The target is a DsbA family protein from Enterobacterales: MAASGLKVSQQAKTDNAIGFSTGDKPSKSYSPSTDSERIYGNPDAQFYVIEYSDFECPYCKTHFPQMMDLVDSSSGNIAMVFKHVPVHGQSSRTESLASECAAEQGGNPAFYKMARAIFADTRSDGHGLATPLDKLAENNGLDGQRIIECVNAARPSAKIAEDVKEAARLNIQQTPANIVVHGDKSAMVQGSVNGTGLMQMMAQLAQGGEK

The starting design is a minibinder of 68 residues: MKKWELLSNLPVAVPDKPNRIEIIAYFFQDEDGNSRIEYSQDATEDDLKEFLELIKQFLGIDLELEEN

Modelled complex:
């Protein structure tokens, strides 16, 4: 066995990792930028769900469209943010790059369209997409050659690296992982969670310390 | 005193539990550009080679494993 200095992030500082206060102290609220964060839904939503995800994870594949459906059915009350945690080698990294390269062409709408297409097309076994990436991009309204060039140049790599560091600071040990945010409060669940579970977390946060 | 900044880590899927991840290596750099890798006792040579490729791909830094 190799000896190593394994470091574990403090679990109690969710707001330091994503830029807001934890607990009942109202000092500031989570306010993601549409330019730098991959927001789906109403940017003024009262609830955010921050999803840490990997395109090759079969649980993430199942969870992602359920989250989009939850946002779509929320009448603007719930929005989501996507964060990359590519953990199945090069396939995961290529898919994270490809989704961000779509954002380069068409912003958050293009990101989410491409992310949905990637999740639907992957074999979820670490071997990656069934469809060539440039063709998958073209089928979804993007310039496939520009996607390939952007991925090969790793142009959005800083964004993905920052997401990976954020996940480490949060001690995320499962994908998908979700942080539900309401105002200055948040709660995290690691592992699959359905819409009912997320709604229960939202209800608890909205109660604001009742019991 | 020098501060080491965490620039990247290597999260990997647990082989028998595809939704579980472990962080098996960390890459640090100080203000002078010196590099340091810390790794788990469970990290294999292939895992560390993967991490060096990730560092090269995402940070543009070429590193080699030291033989110990």
């Amino acid at each position: 066995m190799a000896a190593s200095g394994l470091k574990v992030s403090q679990q109690a500082k969710t707001d330091n990792a994503i830029g807001f206060s934890t607990g009942d102290k109202p000092s500031k609220s989570y306010s993601p930028s549409t330019d730098s964060e991959r927001i789906y839904g109403n940017p003024d939503a009262q609830f955010y769900v921050i999803e840490y995800s990997d395109f090759e994870c079969p649980y993430c594949k199942t969870h992602f469209p359920q989250m989009m459906d939850l946002v779509d059915s929320s009448s603007g009350n719930i929005a989501m943010v996507f964060k990359h945690v590519p953990v199945h080698g090069q396939s995961s990294r290529t898919e994270s790059l490809a989704s961000e390269c779509a954002a380069e062409q068409g912003g958050n709408p293009a990101f989410y369209k491409m992310a949905r297409a990637i999740f639907a097309d992957t074999r979820s076994d670490g071997h990656g997409l069934a469809t060539p990436l440039d063709k998958l991009a073209e089928n979804n309204g993007l310039d496939g050659q520009r996607i390939i060039e952007c991925v090969n140049a790793a142009r959005p790599s800083a964004k993905i690296a920052e997401d990976v560091k954020e996940a480490a600071r949060l001690n995320i040990q499962q994908t998908p992982a979700n942080i539900v945010v309401h105002g200055d409060k948040s709660a995290m669940v690691q592992g699959s969670v359905n819409g009912t579970g997320l709604m229960q977390m939202m209800a608890q946060l909205a109660q604001g310390g009742e019991k | 005193m020098k501060k080491w900044e965490l620039l990247s880590n290597l999260p990997v899927a647990v082989p028998d539990k595809p939704n579980r991840i472990e962080i098996i290596a960390y890459f640090f750099q100080d203000e002078d550009g010196n590099s340091r890798i810390e790794y788990s006792q469970d990290a294999t040579e292939d895992d560390l080679k993967e991490f060096l490729e990730l560092i090269k791909q995402f940070l543009g830094i070429d590193l080699e494993l030291e033989e110990n």

The site spans target loops around Val87 and Ile172 to Thr175, along with helices bearing Tyr59, Arg93 and Ser157 to Ala168. The binder meets it mainly with its first two strands, the loop between them and its first helix. All structures and binding effects described here are computed, and it would take experiments to confirm them. Each round compares one edit to the binder with the baseline, the best design so far.

## Round 1: position 13

Would the Ala13 to Tyr variant outcompete the baseline for the target?

Result: No, it is predicted to lose. Ala13, in the first strand, makes a backbone hydrogen bond with target Val87 and rests against His88. The variant cannot be placed reliably, perhaps because such a close backbone approach leaves little room for a ring.

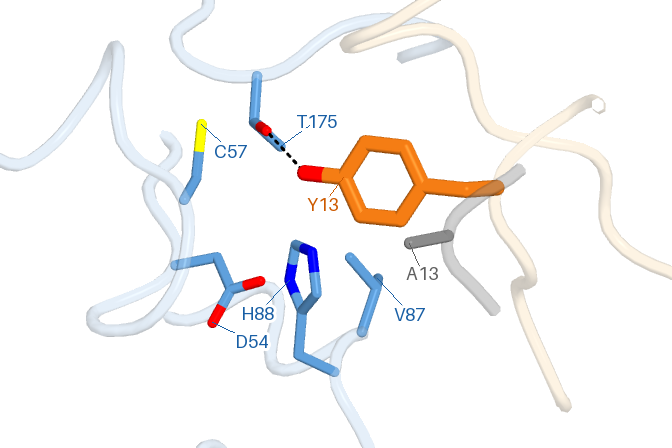
Ala13 to Tyr, with the old side chain gray, the new one orange and target residues, including Val87 and His88, blue. Here and below, any dashes link polar atoms that lie close in one sampled model; some don't hold up in repeat predictions, and the text doesn't count them.

## Round 2: position 19

Is binding to the target enhanced by changing Asn19 to Thr?

Result: No, predicted binding is diminished. This loop asparagine lies against target Tyr59, hydrogen bonds to Gln174 and pairs backbones with Thr175. The variant has no dependable bound structure, but the shorter, branched threonine may be unable to reproduce those interactions.

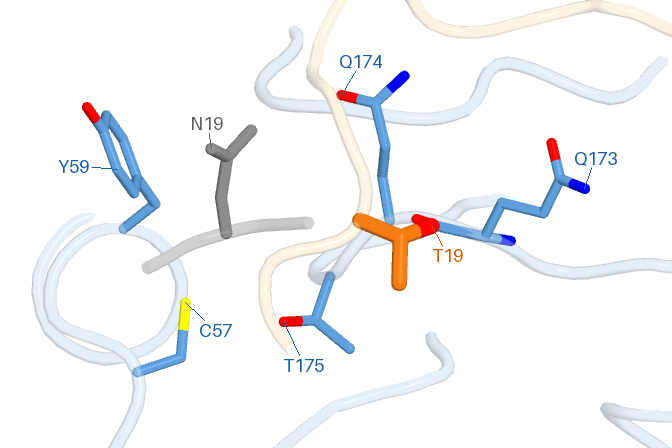
Asn19 to Thr, overlaid on the earlier pose, near target Tyr59, Gln174 and Thr175.

## Round 3: position 23

What's the verdict on Ile23 to Tyr?

Result: Favourable: predicted binding improves greatly, and this becomes the baseline. Ile23, in the second strand, touches only target Ala168. Tyrosine lies against Ala167, Ala168 and Ile172 and hydrogen bonds to the backbones of Ala167 and Ile172. Its ring probably covers more nonpolar surface while carrying a hydroxyl within reach of the target backbone. The binder also shifts, bringing its Pro11 against target Val85 and its Leu48 against target Ala3.

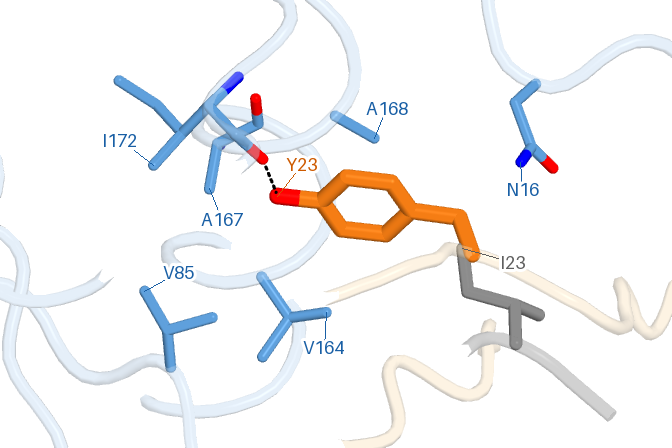
Ile23 to Tyr beside target Ala167, Ala168 and Ile172.

## Round 4: position 11

True or false: the Pro11 to Ala variant binds less tightly than the baseline.

Result: True, it is predicted to bind less tightly. Pro11, in the first strand, nestles among target Val85, Val87 and Val164, whereas alanine only grazes Pro86 and Val87, apparently underfilling this hydrophobic patch. The binder moves, and its Leu6, Ile21 and Tyr23 also lose contacts.

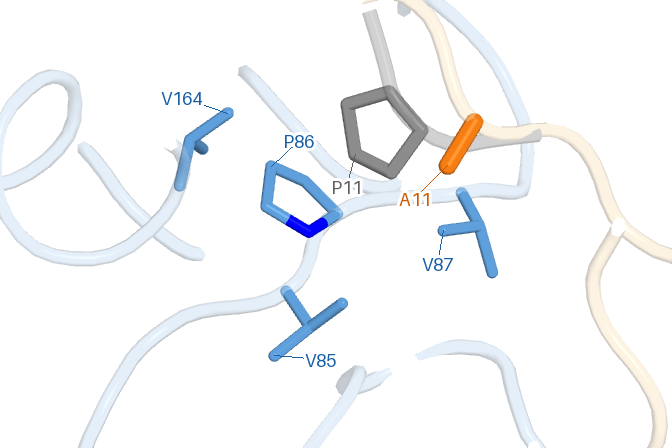
Pro11 to Ala among target Val85, Pro86, Val87 and Val164.

## Round 5: position 6

How does Leu6 to His affect binding?

Result: Unfavourably: computed binding suffers. Either residue at this first-strand position touches target Lys165 and makes a backbone hydrogen bond to it, so local contacts do not explain the loss. A shift that takes binder Tyr39 and Leu48 off target Ala3 may contribute.

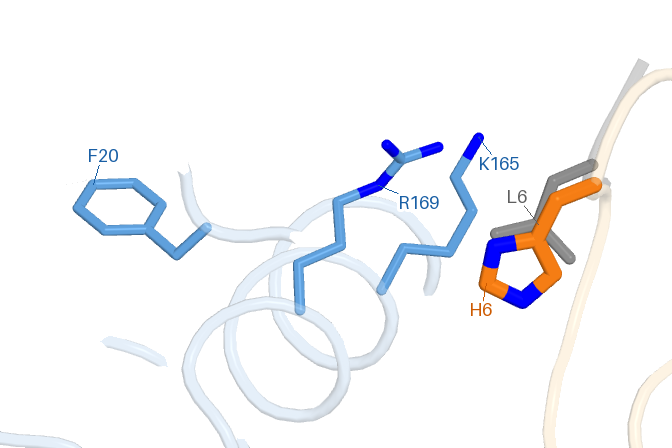
Leu6 to His near target Phe20, Lys165 and Arg169.

## Round 6: position 54

Would the Leu54 to His variant outcompete the baseline?

Result: No, it is expected to lose by a wide margin. Leu54, in the first helix, leans on target Arg93, which histidine scarcely reaches. Leucine probably suits the hydrocarbon stretch of arginine better than a polar ring does. As the pose changes, binder Leu63 meets target Leu6, while binder Tyr39 and Leu48 leave target Ala3.

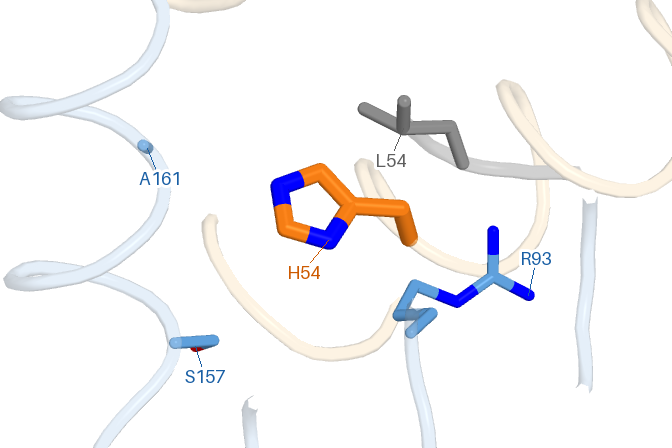
Leu54 to His near target Arg93, Ser157 and Ala161.

## Round 7: position 11

Is binding enhanced by changing Pro11 to Leu?

Result: No, predicted binding is sharply diminished. Proline fits against target Val85, Val87 and Val164, but no convincing placement emerges with leucine. Since the smaller alanine also loses, this patch seems to need proline's compact shape or rigid backbone as well as its hydrophobicity.

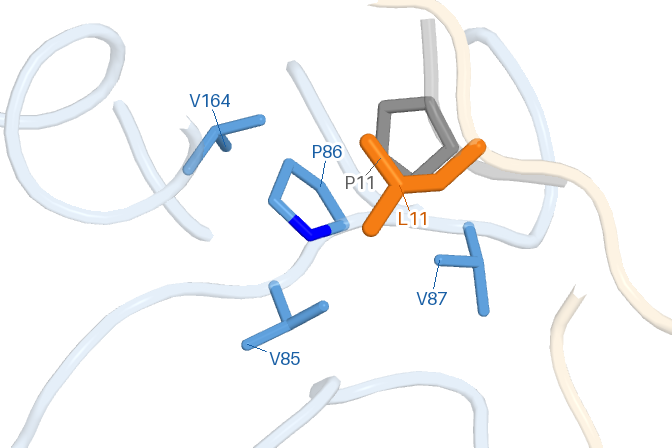
Pro11 to Leu among target Val85, Val87 and Val164.

## Round 8: position 38

What's the verdict on Glu38 to Lys?

Result: Unfavourable, with much weaker predicted binding. Glu38, in the third strand, has no lasting contact with the target, and the variant's bound position is uncertain. The edit reverses a charge, but the contacts offer no explanation for the loss.

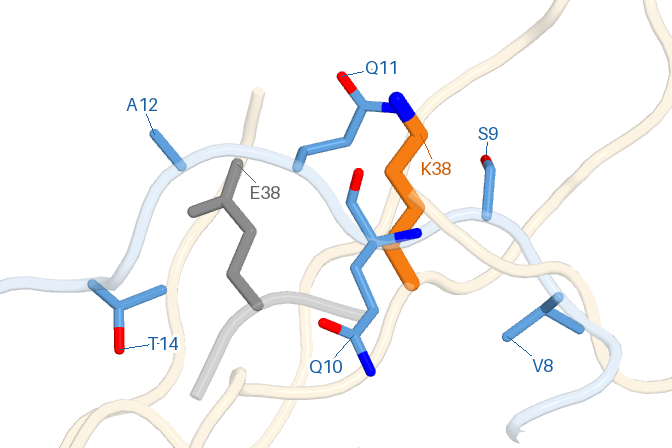
Glu38 to Lys, overlaid on the earlier pose, near target Ser9, Gln10 and Gln11.

## Round 9: position 45

True or false: the Glu45 to Val variant binds less tightly than the baseline.

Result: False; it is predicted to bind more tightly, and Val45 joins Tyr23 in the baseline. Glu45, in the first helix, just brushes target Met1, and valine has no consistent target partner. The benefit may be indirect, since the binder shifts and its Asn9 gains contact with target Lys165.

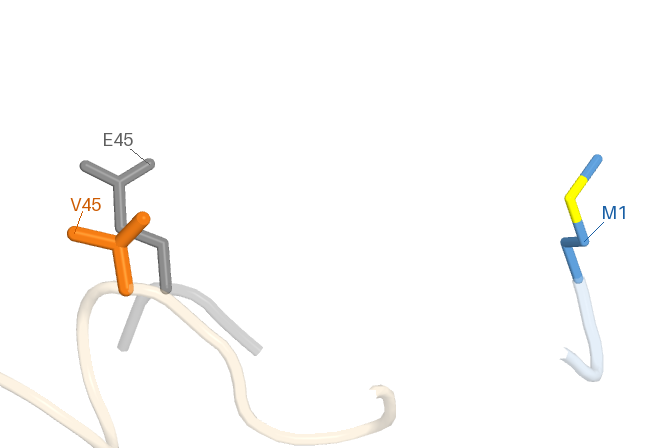
Glu45 to Val with target Met1.

## Round 10: position 9

What effect does Asn9 to Val have on binding?

Result: A favourable one: modelled binding improves, and Val9 is carried forward. Both residues sit against target Val164 and Lys165, so the gain comes without new partners here. Valine favours strands and is nonpolar, which may steady the first strand and better match that surface. The accompanying shift costs binder Pro18 its contact with target Tyr59.

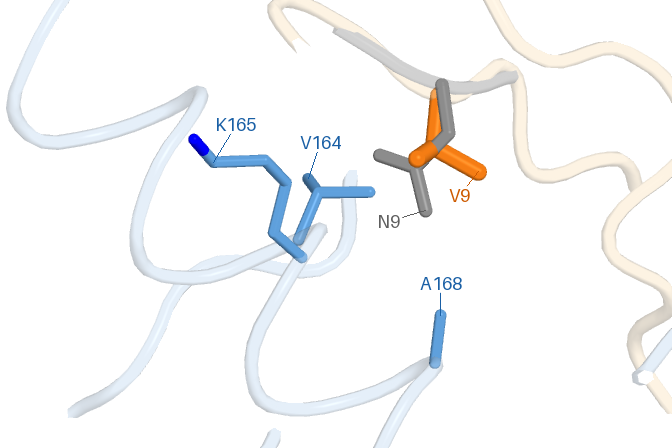
Asn9 to Val, with the old binder overlaid on the new pose, near target Val164 and Lys165.

## Round 11: position 38

Would the Glu38 to Arg variant outcompete the baseline?

Result: Plausibly not; the predictions are evenly matched, so Glu38 stays. In this baseline, glutamate skims target Ser9, Gln11 and Ile18, while arginine finds no steady partner. Positive charge alone therefore seems unlikely to explain the lysine result, although the baselines differ.

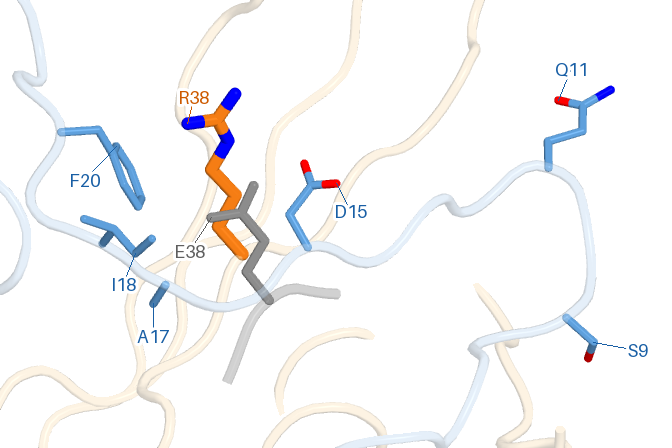
Glu38 to Arg near target Ser9, Gln11 and Ile18.

## Round 12: position 6

Does Leu6 to Pro enhance binding?

Result: No, computed binding is greatly diminished. Leu6 now rests against target Phe20 and Lys165. Proline keeps the backbone hydrogen bond to Lys165 but gives up that packing, and it may distort the strand. Taken with histidine's loss, this suggests a preference for a nonpolar side chain with leucine's reach.

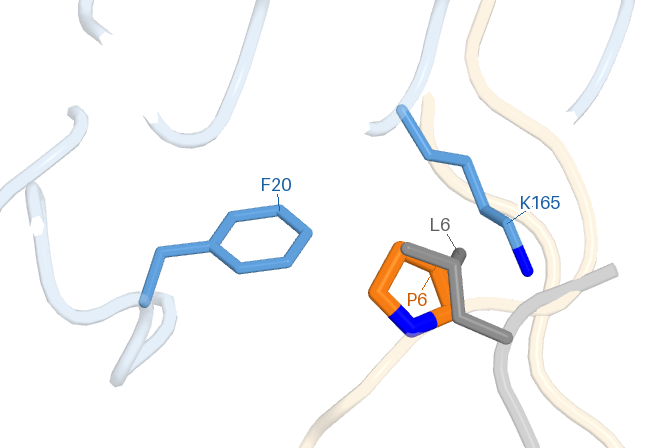
Leu6 to Pro beside target Phe20 and Lys165.

## Round 13: position 21

What's the verdict on Ile21 to Glu?

Result: Unfavourable, with far weaker binding expected. Ile21, in the second strand, contacts target Val87, Ile172, Gln173 and Thr175 and pairs backbones with Gln173. The variant yields no trustworthy pose. A likely reason is the cost of taking a charged group out of water and into a largely nonpolar niche.

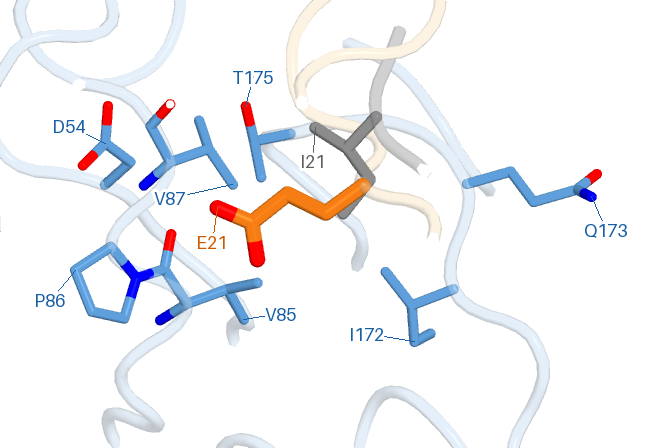
Ile21 to Glu, overlaid on the earlier pose, among target Val87, Ile172, Gln173 and Thr175.

## Round 14: position 41

True or false: the Gln41 to Asp variant binds less tightly than the baseline.

Result: False; predicted binding is roughly equal, and the baseline stands. Gln41, in a loop, touches target Gln10 and Ala12, while the shorter aspartate makes no persistent contact. Those interactions appear to contribute little.

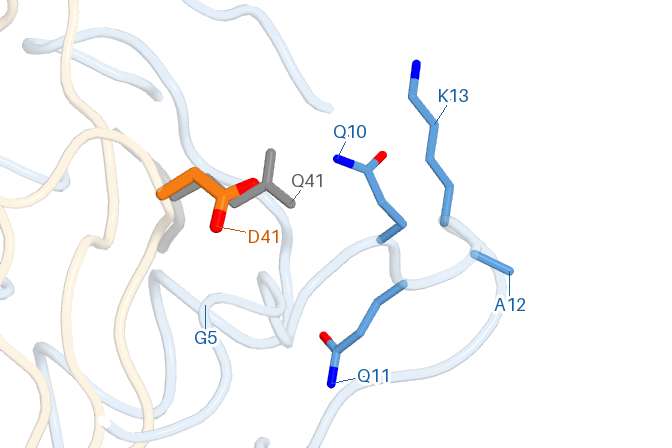
Gln41 to Asp near target Gln10 and Ala12.

## Round 15: position 35

How does Ser35 to Tyr affect binding?

Result: Modelled binding is essentially unaltered, so Ser35 stays. This third-strand serine forms backbone hydrogen bonds with target Gly5 and Lys7 and touches target Leu6. Tyrosine holds none of these steadily, which suggests that this end of the strand pairing is dispensable.

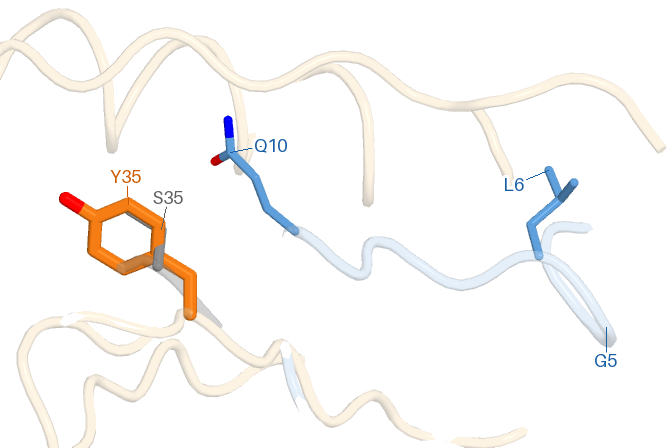
Ser35 to Tyr near target Gly5, Leu6 and Gln10.

## Round 16: position 58

Would the Phe58 to Asp variant outcompete the baseline?

Result: No, it is predicted to lose. Phe58, in the first helix, lies against target Arg93, Leu97, Ser157 and Ile160, with a backbone hydrogen bond to Ser157. Aspartate forms a salt bridge with Arg93, hydrogen bonds to Ser157 and touches Ala161, but leaves Leu97 and Ile160. Binder Glu50 loses its own bridge to target Arg93, and contacts change at binder Leu6, Val9, Pro18 and Ile21. The edit seems to trade one salt bridge for another while sacrificing hydrophobic packing.

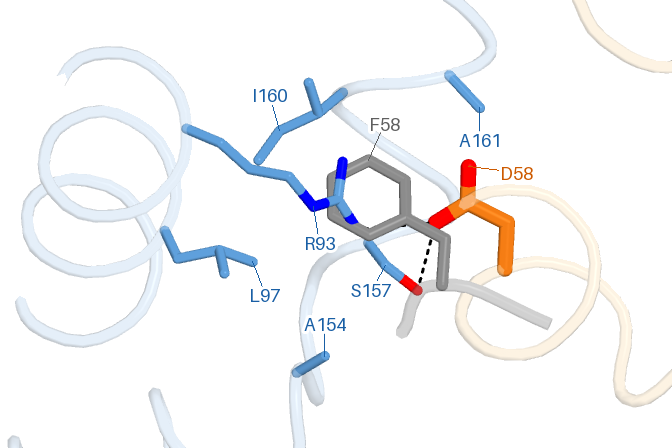
Phe58 to Asp among target Arg93, Leu97, Ser157 and Ile160.

## What does this target want from a binder?

The best design combines Ile23 to Tyr, Glu45 to Val and Asn9 to Val, and is predicted to bind far better than the start: MKKWELLSVLPVAVPDKPNRIEYIAYFFQDEDGNSRIEYSQDATVDDLKEFLELIKQFLGIDLELEEN

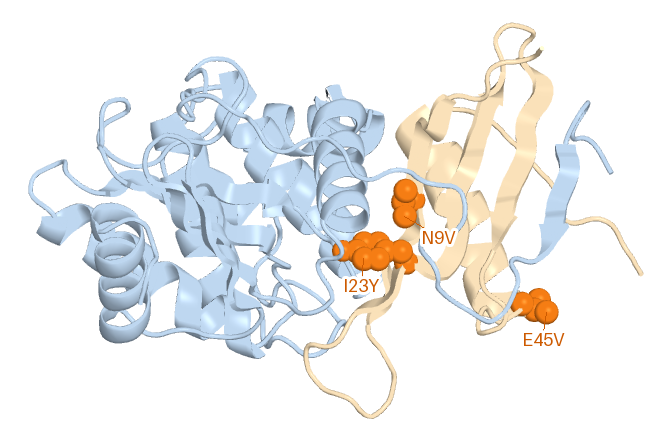
The final complex, with the target pale blue, the binder pale orange and side chains that differ from the start as orange spheres.

The predictions favour closely fitted nonpolar side chains over target Val85, Val87, Val164 and Ile172: valine at binder position 9, proline at 11 and isoleucine at 21. Tyrosine at 23 extends that packing and adds hydrogen bonds to the target backbone. Where the backbones meet, the binder does better with a small Ala13 and a polar Asn19, and its Leu6 suits target Phe20 and Lys165.

Around target Arg93, the predictions favour hydrophobic Leu54 and Phe58 on the binder, with Glu50 supplying the salt bridge. Val45 seems to help indirectly. The binder's third strand pairs with the target's N-terminal strand, though the contacts at binder positions 35 and 41 appear expendable.

The changes predicted to weaken binding, and so best avoided, are negative charge at 21 or 58, histidine at 6 or 54, proline at 6, alanine or leucine at 11, a bulky ring at 13, threonine at 19 and, for unclear reasons, lysine at 38.